Biochemist: What is the starting design, and how does it sit? I have a nanobody against the DprA winged helix domain-containing protein from a Thermoprotei archaeon.

Target: MIDPLKLLNTLHSLSAVDEARAVSLNQLSRILGVDPRELEEPLHILHAMEYVIIKGTRVYLSELGILKISSTFC

Starting nanobody: QVQLVESGGGLVQAGGSLRLSCAASGFTFSNHNMRWYRQAPGKEREWVAAILRNNGGTYYADSVKGRFTISRDNAKNTVYLQMNSLKPEDTAVYYCNVAEWRGLSLLKEYWGQGTQVTVSA

Computed backbone of the complex, before any changes:
Amino acid sequence: MIDPLKLLNTLHSLSAVDEARAVSLNQLSRILGVDPRELEEPLHILHAMEYVIIKGTRVYLSELGILKISSTFC
Amino acid sequence: QVQLVESGGGLVQAGGSLRLSCAASGFTFSNHNMRWYRQAPGKEREWVAAILRNNGGTYYADSVKGRFTISRDNAKNTVYLQMNSLKPEDTAVYYCNVAEWRGLSLLKEYWGQGTQVTVSA
């Protein structure tokens, strides 16, 4: 299982910070080099914490997600 | 048909406590992450807390950390929010929420009707 924080950081590195820049979940699995099924639990965790916003098969960082990354790297 | 029913709201003085309940039906409760949100008048809905399925943990917004505790009872299909040290700023309608997934796709989110919490100074 992929670390949810790694998934969050990957979204940030892809500049997925609003709906216009949302990234497909298939693209994420290819970038991370994992089977898409390995993304299910970490994605559900990030969604539960309101760190990501999901529209269909696309995902981007919420304001809380951006703040979480910023507080981690300050 | 998914149904969420919140209860336990009311009027309380600052510093007081309330315990909210959300009774759930129409889905396999133990397999789902559950969340609490709140919405104060004239403001956008705000995430408050989450509790993960399968003993996966609890998470809180910074504004409520240390004061609120989310819990669940899978035998009763119920999620709880214990709110301590309440402040006037906690005044809002509180909603519980569940997401329906198909693999990686978010199909739909369900919301209860809400329960009013009013904290007087």

Structural biologist: The structures and outcomes here are a model's predictions, plausible but not measured. Numbering is sequential along each chain, with no antibody scheme.

The nanobody sits against the target helix carrying Glu41, His44, Ile45, His47, Ala48 and Met49. CDR1 and CDR2 meet this helix, framework residues Tyr37 and Trp47 reach target Glu50 just beyond it, and CDR3 covers the two histidines and target Ile54.

Biochemist: What happens in the first trial, Trp101 to Gln in CDR3?

Structural biologist: Predicted affinity is far lower. The tryptophan lies against target His44, His47 and Ile54. Glutamine keeps only His44, to which it adds a hydrogen bond. That bond apparently cannot replace a broad aromatic face.

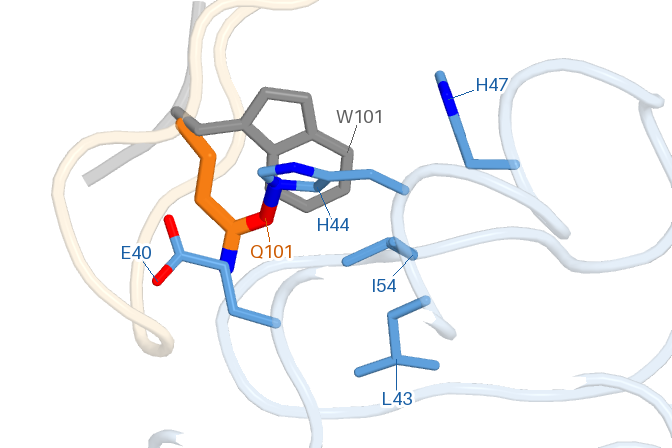
Trp101 to Gln near target His44, His47 and Ile54, with the old side chain gray, the new one orange and target residues blue. Here and below, any dashes link polar atoms that lie close in one sampled model; the text follows the consensus of the predictions, so the two can differ.

Biochemist: And Trp101 to Tyr?

Structural biologist: Computed binding is about the same. Tyrosine loses target Ile54, but rests against both histidines and hydrogen-bonds to His47, so a smaller ring seems adequate. The starting design remains the current lead.

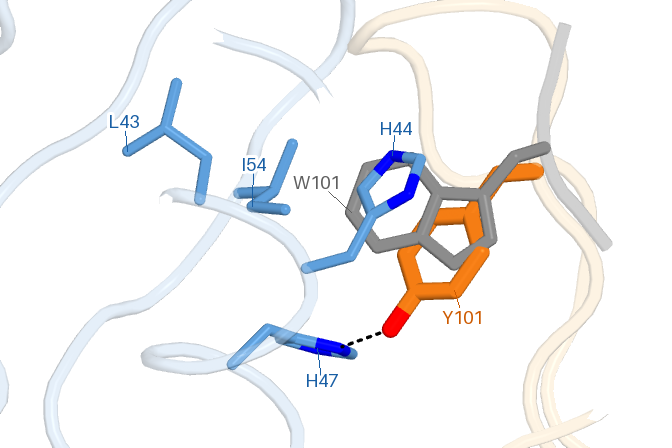
Trp101 to Tyr, with target Leu43, His44, His47 and Ile54.

Biochemist: What about Leu106 to Trp, in the same loop?

Structural biologist: That is expected to hurt. Leucine nestles against Ile54 on a target strand, whereas tryptophan only grazes target Gly56. The bulkier side chain probably cannot fit where leucine makes its hydrophobic contact.

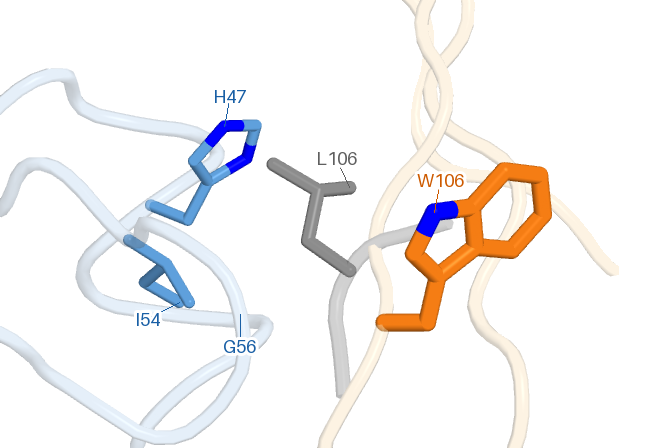
Leu106 to Trp, with target His47, Ile54 and Gly56.

Biochemist: How does Tyr59 to Leu in CDR2 fare?

Structural biologist: It is much less likely to bind, by the model. Tyrosine leans on target Met49, and with leucine the nanobody cannot be placed reliably. Methionine pairs well with aromatic rings, so hydrophobicity alone may not suffice.

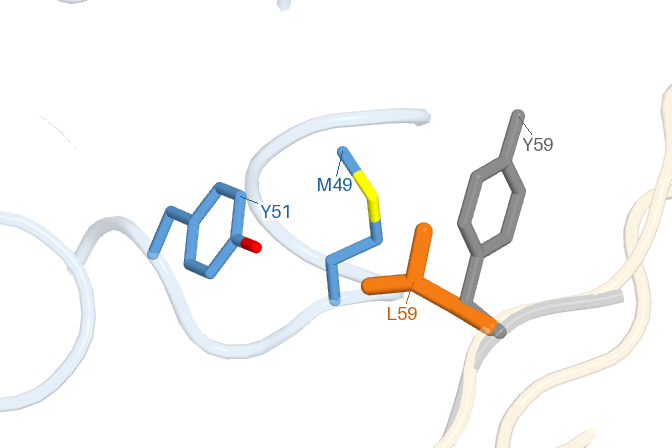
Tyr59 to Leu, with the variant laid onto the earlier pose beside target Met49 and Tyr51.

Biochemist: What does Glu109 to Val in CDR3 do?

Structural biologist: Computed binding goes up, and this becomes the current lead. Glutamate hydrogen-bonds to target His47, while valine only brushes it, so the contacts do not explain the gain. Valine's preference for an extended backbone might steady the base of the loop.

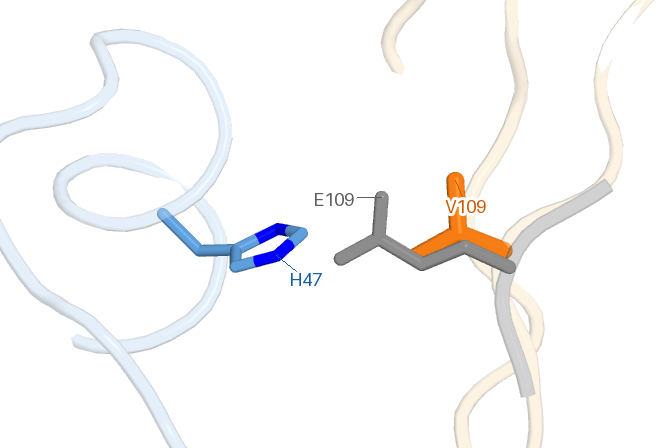
Glu109 to Val beside target His47.

Biochemist: And from there, Val109 to Gln?

Structural biologist: Predicted affinity is lower, so valine stays. Both residues hardly reach target His47, which suggests that the difference arises within the nanobody.

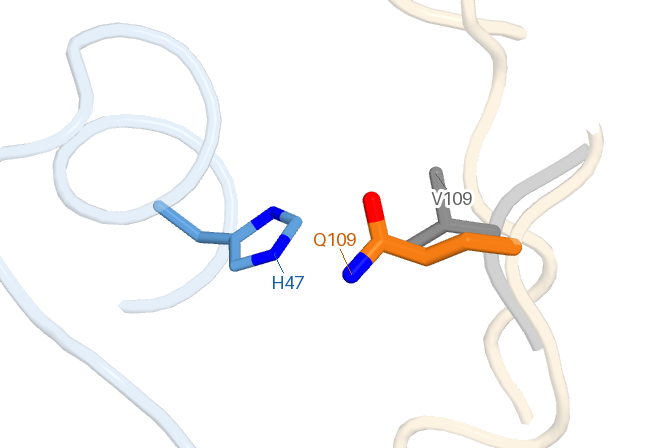
Val109 to Gln beside target His47.

Biochemist: What comes of Ser105 to Thr, also in CDR3?

Structural biologist: The mutation is expected to help, and it joins Val109 in the current lead. Neither residue has a consistent contact with the target. Threonine's branching could restrict the loop's shape, but that is conjecture.

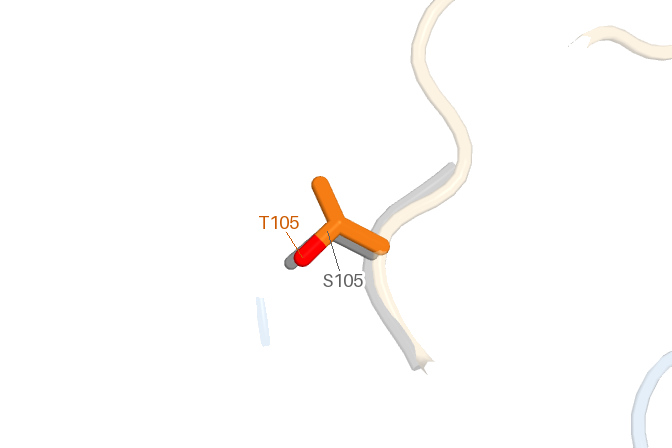
Ser105 to Thr, with no target residue close enough to draw.

Biochemist: How about Arg53 to Tyr in CDR2?

Structural biologist: Computed binding goes down sharply. Arginine forms a salt bridge with target Glu41, which tyrosine merely skims. The nanobody's Asn54 picks up a hydrogen bond to that glutamate, but a neutral partner seems a poor substitute for a positive charge.

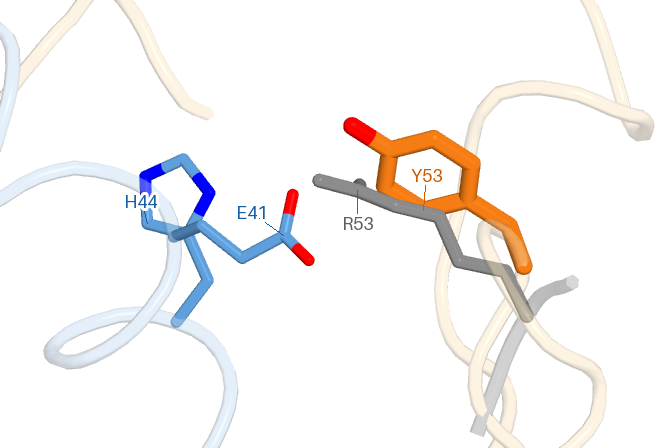
Arg53 to Tyr, with target Glu41 and His44.

Biochemist: What happens with Asn33 to Val in CDR1?

Structural biologist: Predicted affinity is much lower. Asparagine sits against target Ala48, while valine finds no lasting partner, and the nanobody shifts. Its Arg35 loses a salt bridge to target Glu50, and its Trp47 and Trp101 leave target Leu64 and Leu43, respectively. New contacts, including a salt bridge from nanobody Asp62 to target Lys68, apparently do not compensate.

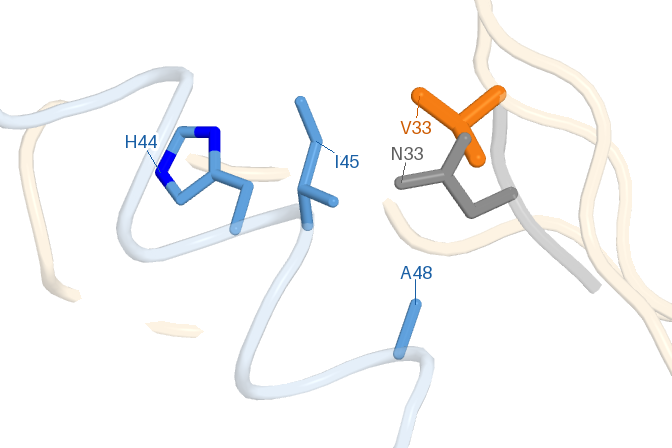
Asn33 to Val, with target His44, Ile45 and Ala48.

Biochemist: And Leu52 to Gly in CDR2?

Structural biologist: By the model, binding is far less likely. Leucine covers target Ile45, and with glycine no dependable arrangement emerges. Removing the side chain probably costs that hydrophobic contact and may loosen the loop.

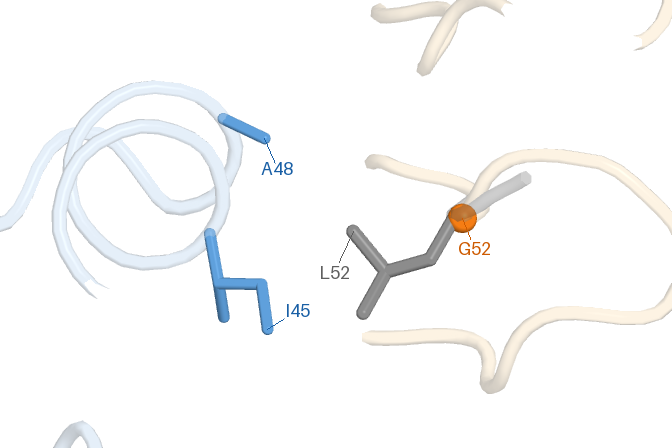
Leu52 to Gly, with the variant laid onto the earlier pose beside target Ile45 and Ala48.

Biochemist: What does the trial of Trp101 to Glu show?

Structural biologist: It is expected to hurt badly. In the current lead, tryptophan spans target Leu43, His44, His47 and Ile54. With glutamate, the nanobody's placement becomes uncertain. Taken with glutamine and tyrosine, this suggests that the patch favors a ring over a flexible polar chain.

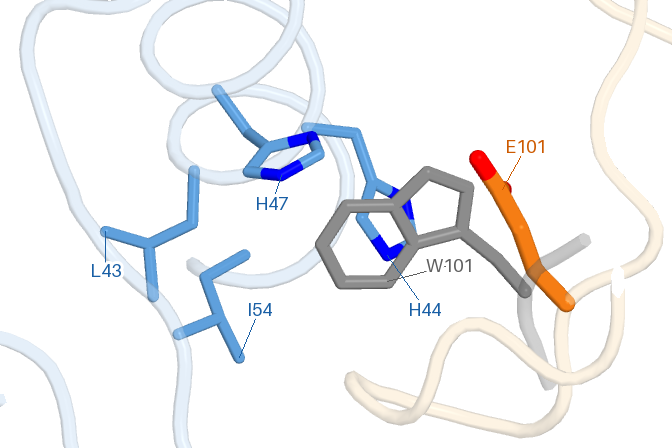
Trp101 to Glu, with target Leu43, His44, His47 and Ile54.

Biochemist: What about Arg35 to Phe in CDR1?

Structural biologist: Predicted affinity is higher, and Phe35 enters the current lead. Arginine touches target Ala48, hydrogen-bonds to the His47 backbone and forms a salt bridge with Glu50. Phenylalanine keeps only the Ala48 contact, and the pose shifts.

On the nanobody, Asn33 leaves target Ala48 to hydrogen-bond with Glu41, Tyr37 trades target Glu50 for a hydrogen bond to the Ala48 backbone, and Trp47 gains a backbone hydrogen bond with target Glu50. A ring may suit the small, nonpolar alanine better than a charge does, though the rearranged neighbors could also contribute.

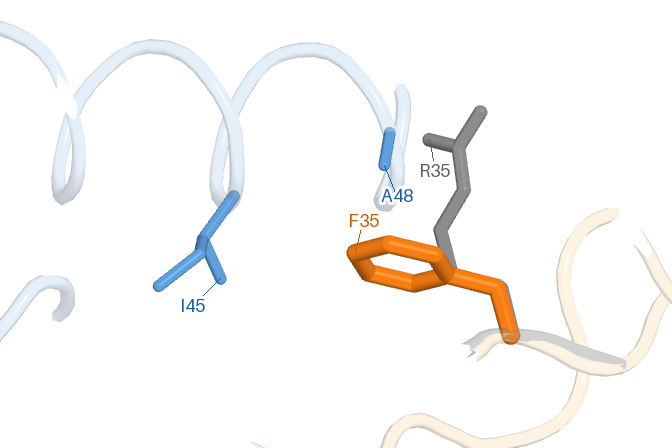
Arg35 to Phe, with the old binder laid onto the new pose beside target Ile45 and Ala48.

Biochemist: How does Leu52 to Ile compare?

Structural biologist: Computed binding is essentially unchanged, and leucine stays. Both isomers rest on target Ile45, so hydrophobic bulk seems to matter more than where the chain branches.

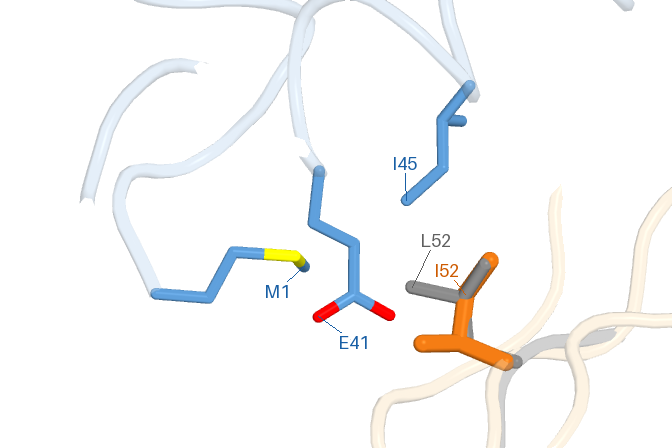
Leu52 to Ile, with target Met1, Glu41 and Ile45.

Biochemist: And Phe35 to Tyr?

Structural biologist: Predicted affinity holds about level, so the current lead keeps phenylalanine. Either ring covers target Ala48. With tyrosine, nanobody Trp47 also reaches that alanine, but the added hydroxyl brings no evident advantage.

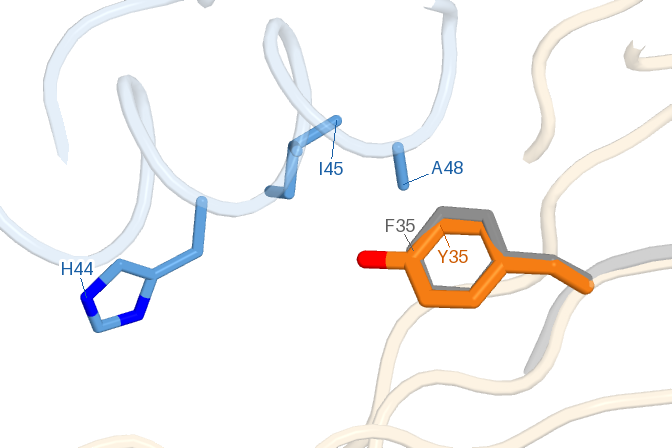
Phe35 to Tyr, with target His44, Ile45 and Ala48.

Biochemist: What does Asn33 to Ile do?

Structural biologist: Computed binding goes down. Asparagine now hydrogen-bonds to target Glu41 and lies against Ile45. Isoleucine touches both but cannot make that bond. Nanobody Leu52 gains target Met1, but Trp47 loses target Tyr51 and the backbone bond with Glu50, and Tyr59 loses target Leu5. The small polar residue may help hold the interface in register.

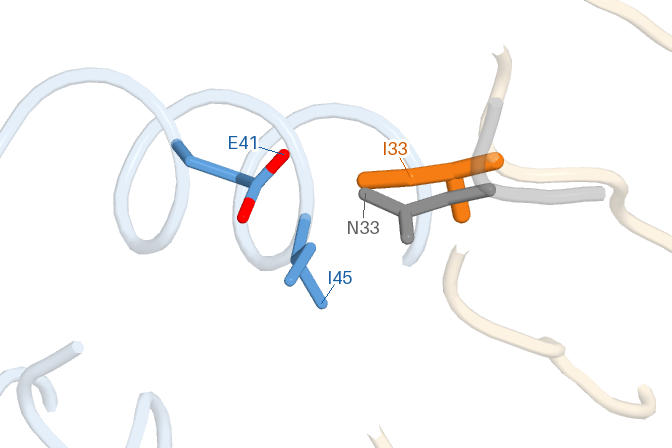
Asn33 to Ile, with target Glu41 and Ile45.

Biochemist: How about Tyr59 to Ser?

Structural biologist: That is expected to hurt a great deal. Tyrosine here spans target Pro4, Leu5 and Met49. Serine only brushes target Met1, and the nanobody sits differently. As with leucine, the likely cause is the loss of a ring broad enough for this hydrophobic patch.

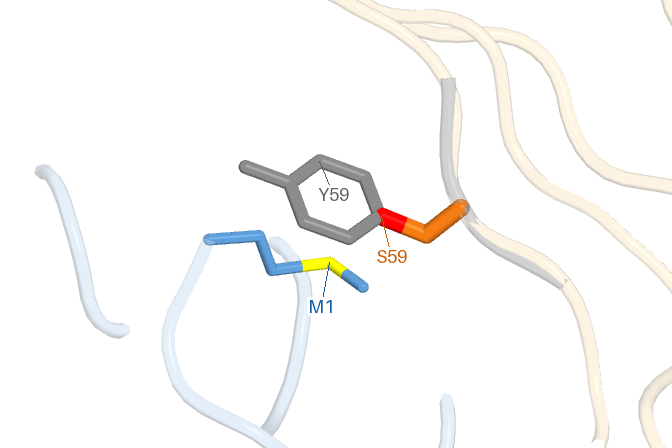
Tyr59 to Ser, with the old binder laid onto the new pose beside target Met1.

Biochemist: Which design comes out best overall?

Structural biologist: The one carrying Arg35 to Phe, Ser105 to Thr and Glu109 to Val. Its predicted affinity is far higher than the starting design's, and the model is confident in its interface.

Final nanobody: QVQLVESGGGLVQAGGSLRLSCAASGFTFSNHNMFWYRQAPGKEREWVAAILRNNGGTYYADSVKGRFTISRDNAKNTVYLQMNSLKPEDTAVYYCNVAEWRGLTLLKVYWGQGTQVTVSA

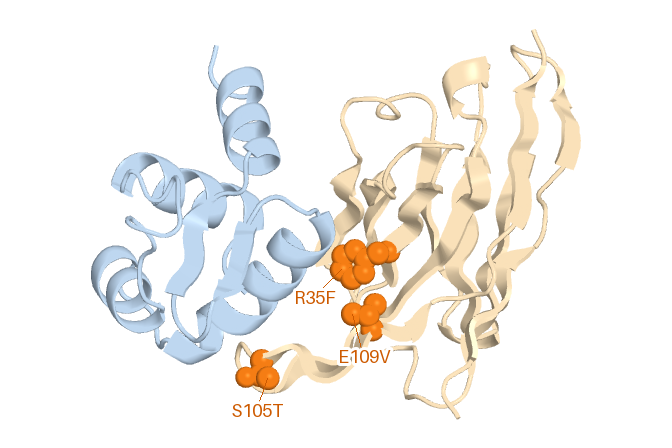
The whole final complex, with the target pale blue, the binder pale orange and side chains that differ from the start as orange spheres.

Biochemist: So what does this target want from a binder?

Structural biologist: The predictions favor nonpolar cover along its helix, with polar partners for its Glu41. On the nanobody, that means Trp or Tyr at 101 over the target's histidines, Phe or Tyr at 35 over Ala48, Tyr at 59 against Met49, and Leu or Ile at 52 against Ile45. Nanobody Arg53 and Asn33 supply the charge and hydrogen bond for Glu41. In CDR3, Thr105 and Val109 are favored despite little or no target contact.

The predictions argue against giving up the rings at 59 and 101, stripping the side chain at 52, or replacing Arg53 with tyrosine. They also disfavor branched hydrophobic residues at 33, tryptophan at 106, and glutamate or glutamine at 109.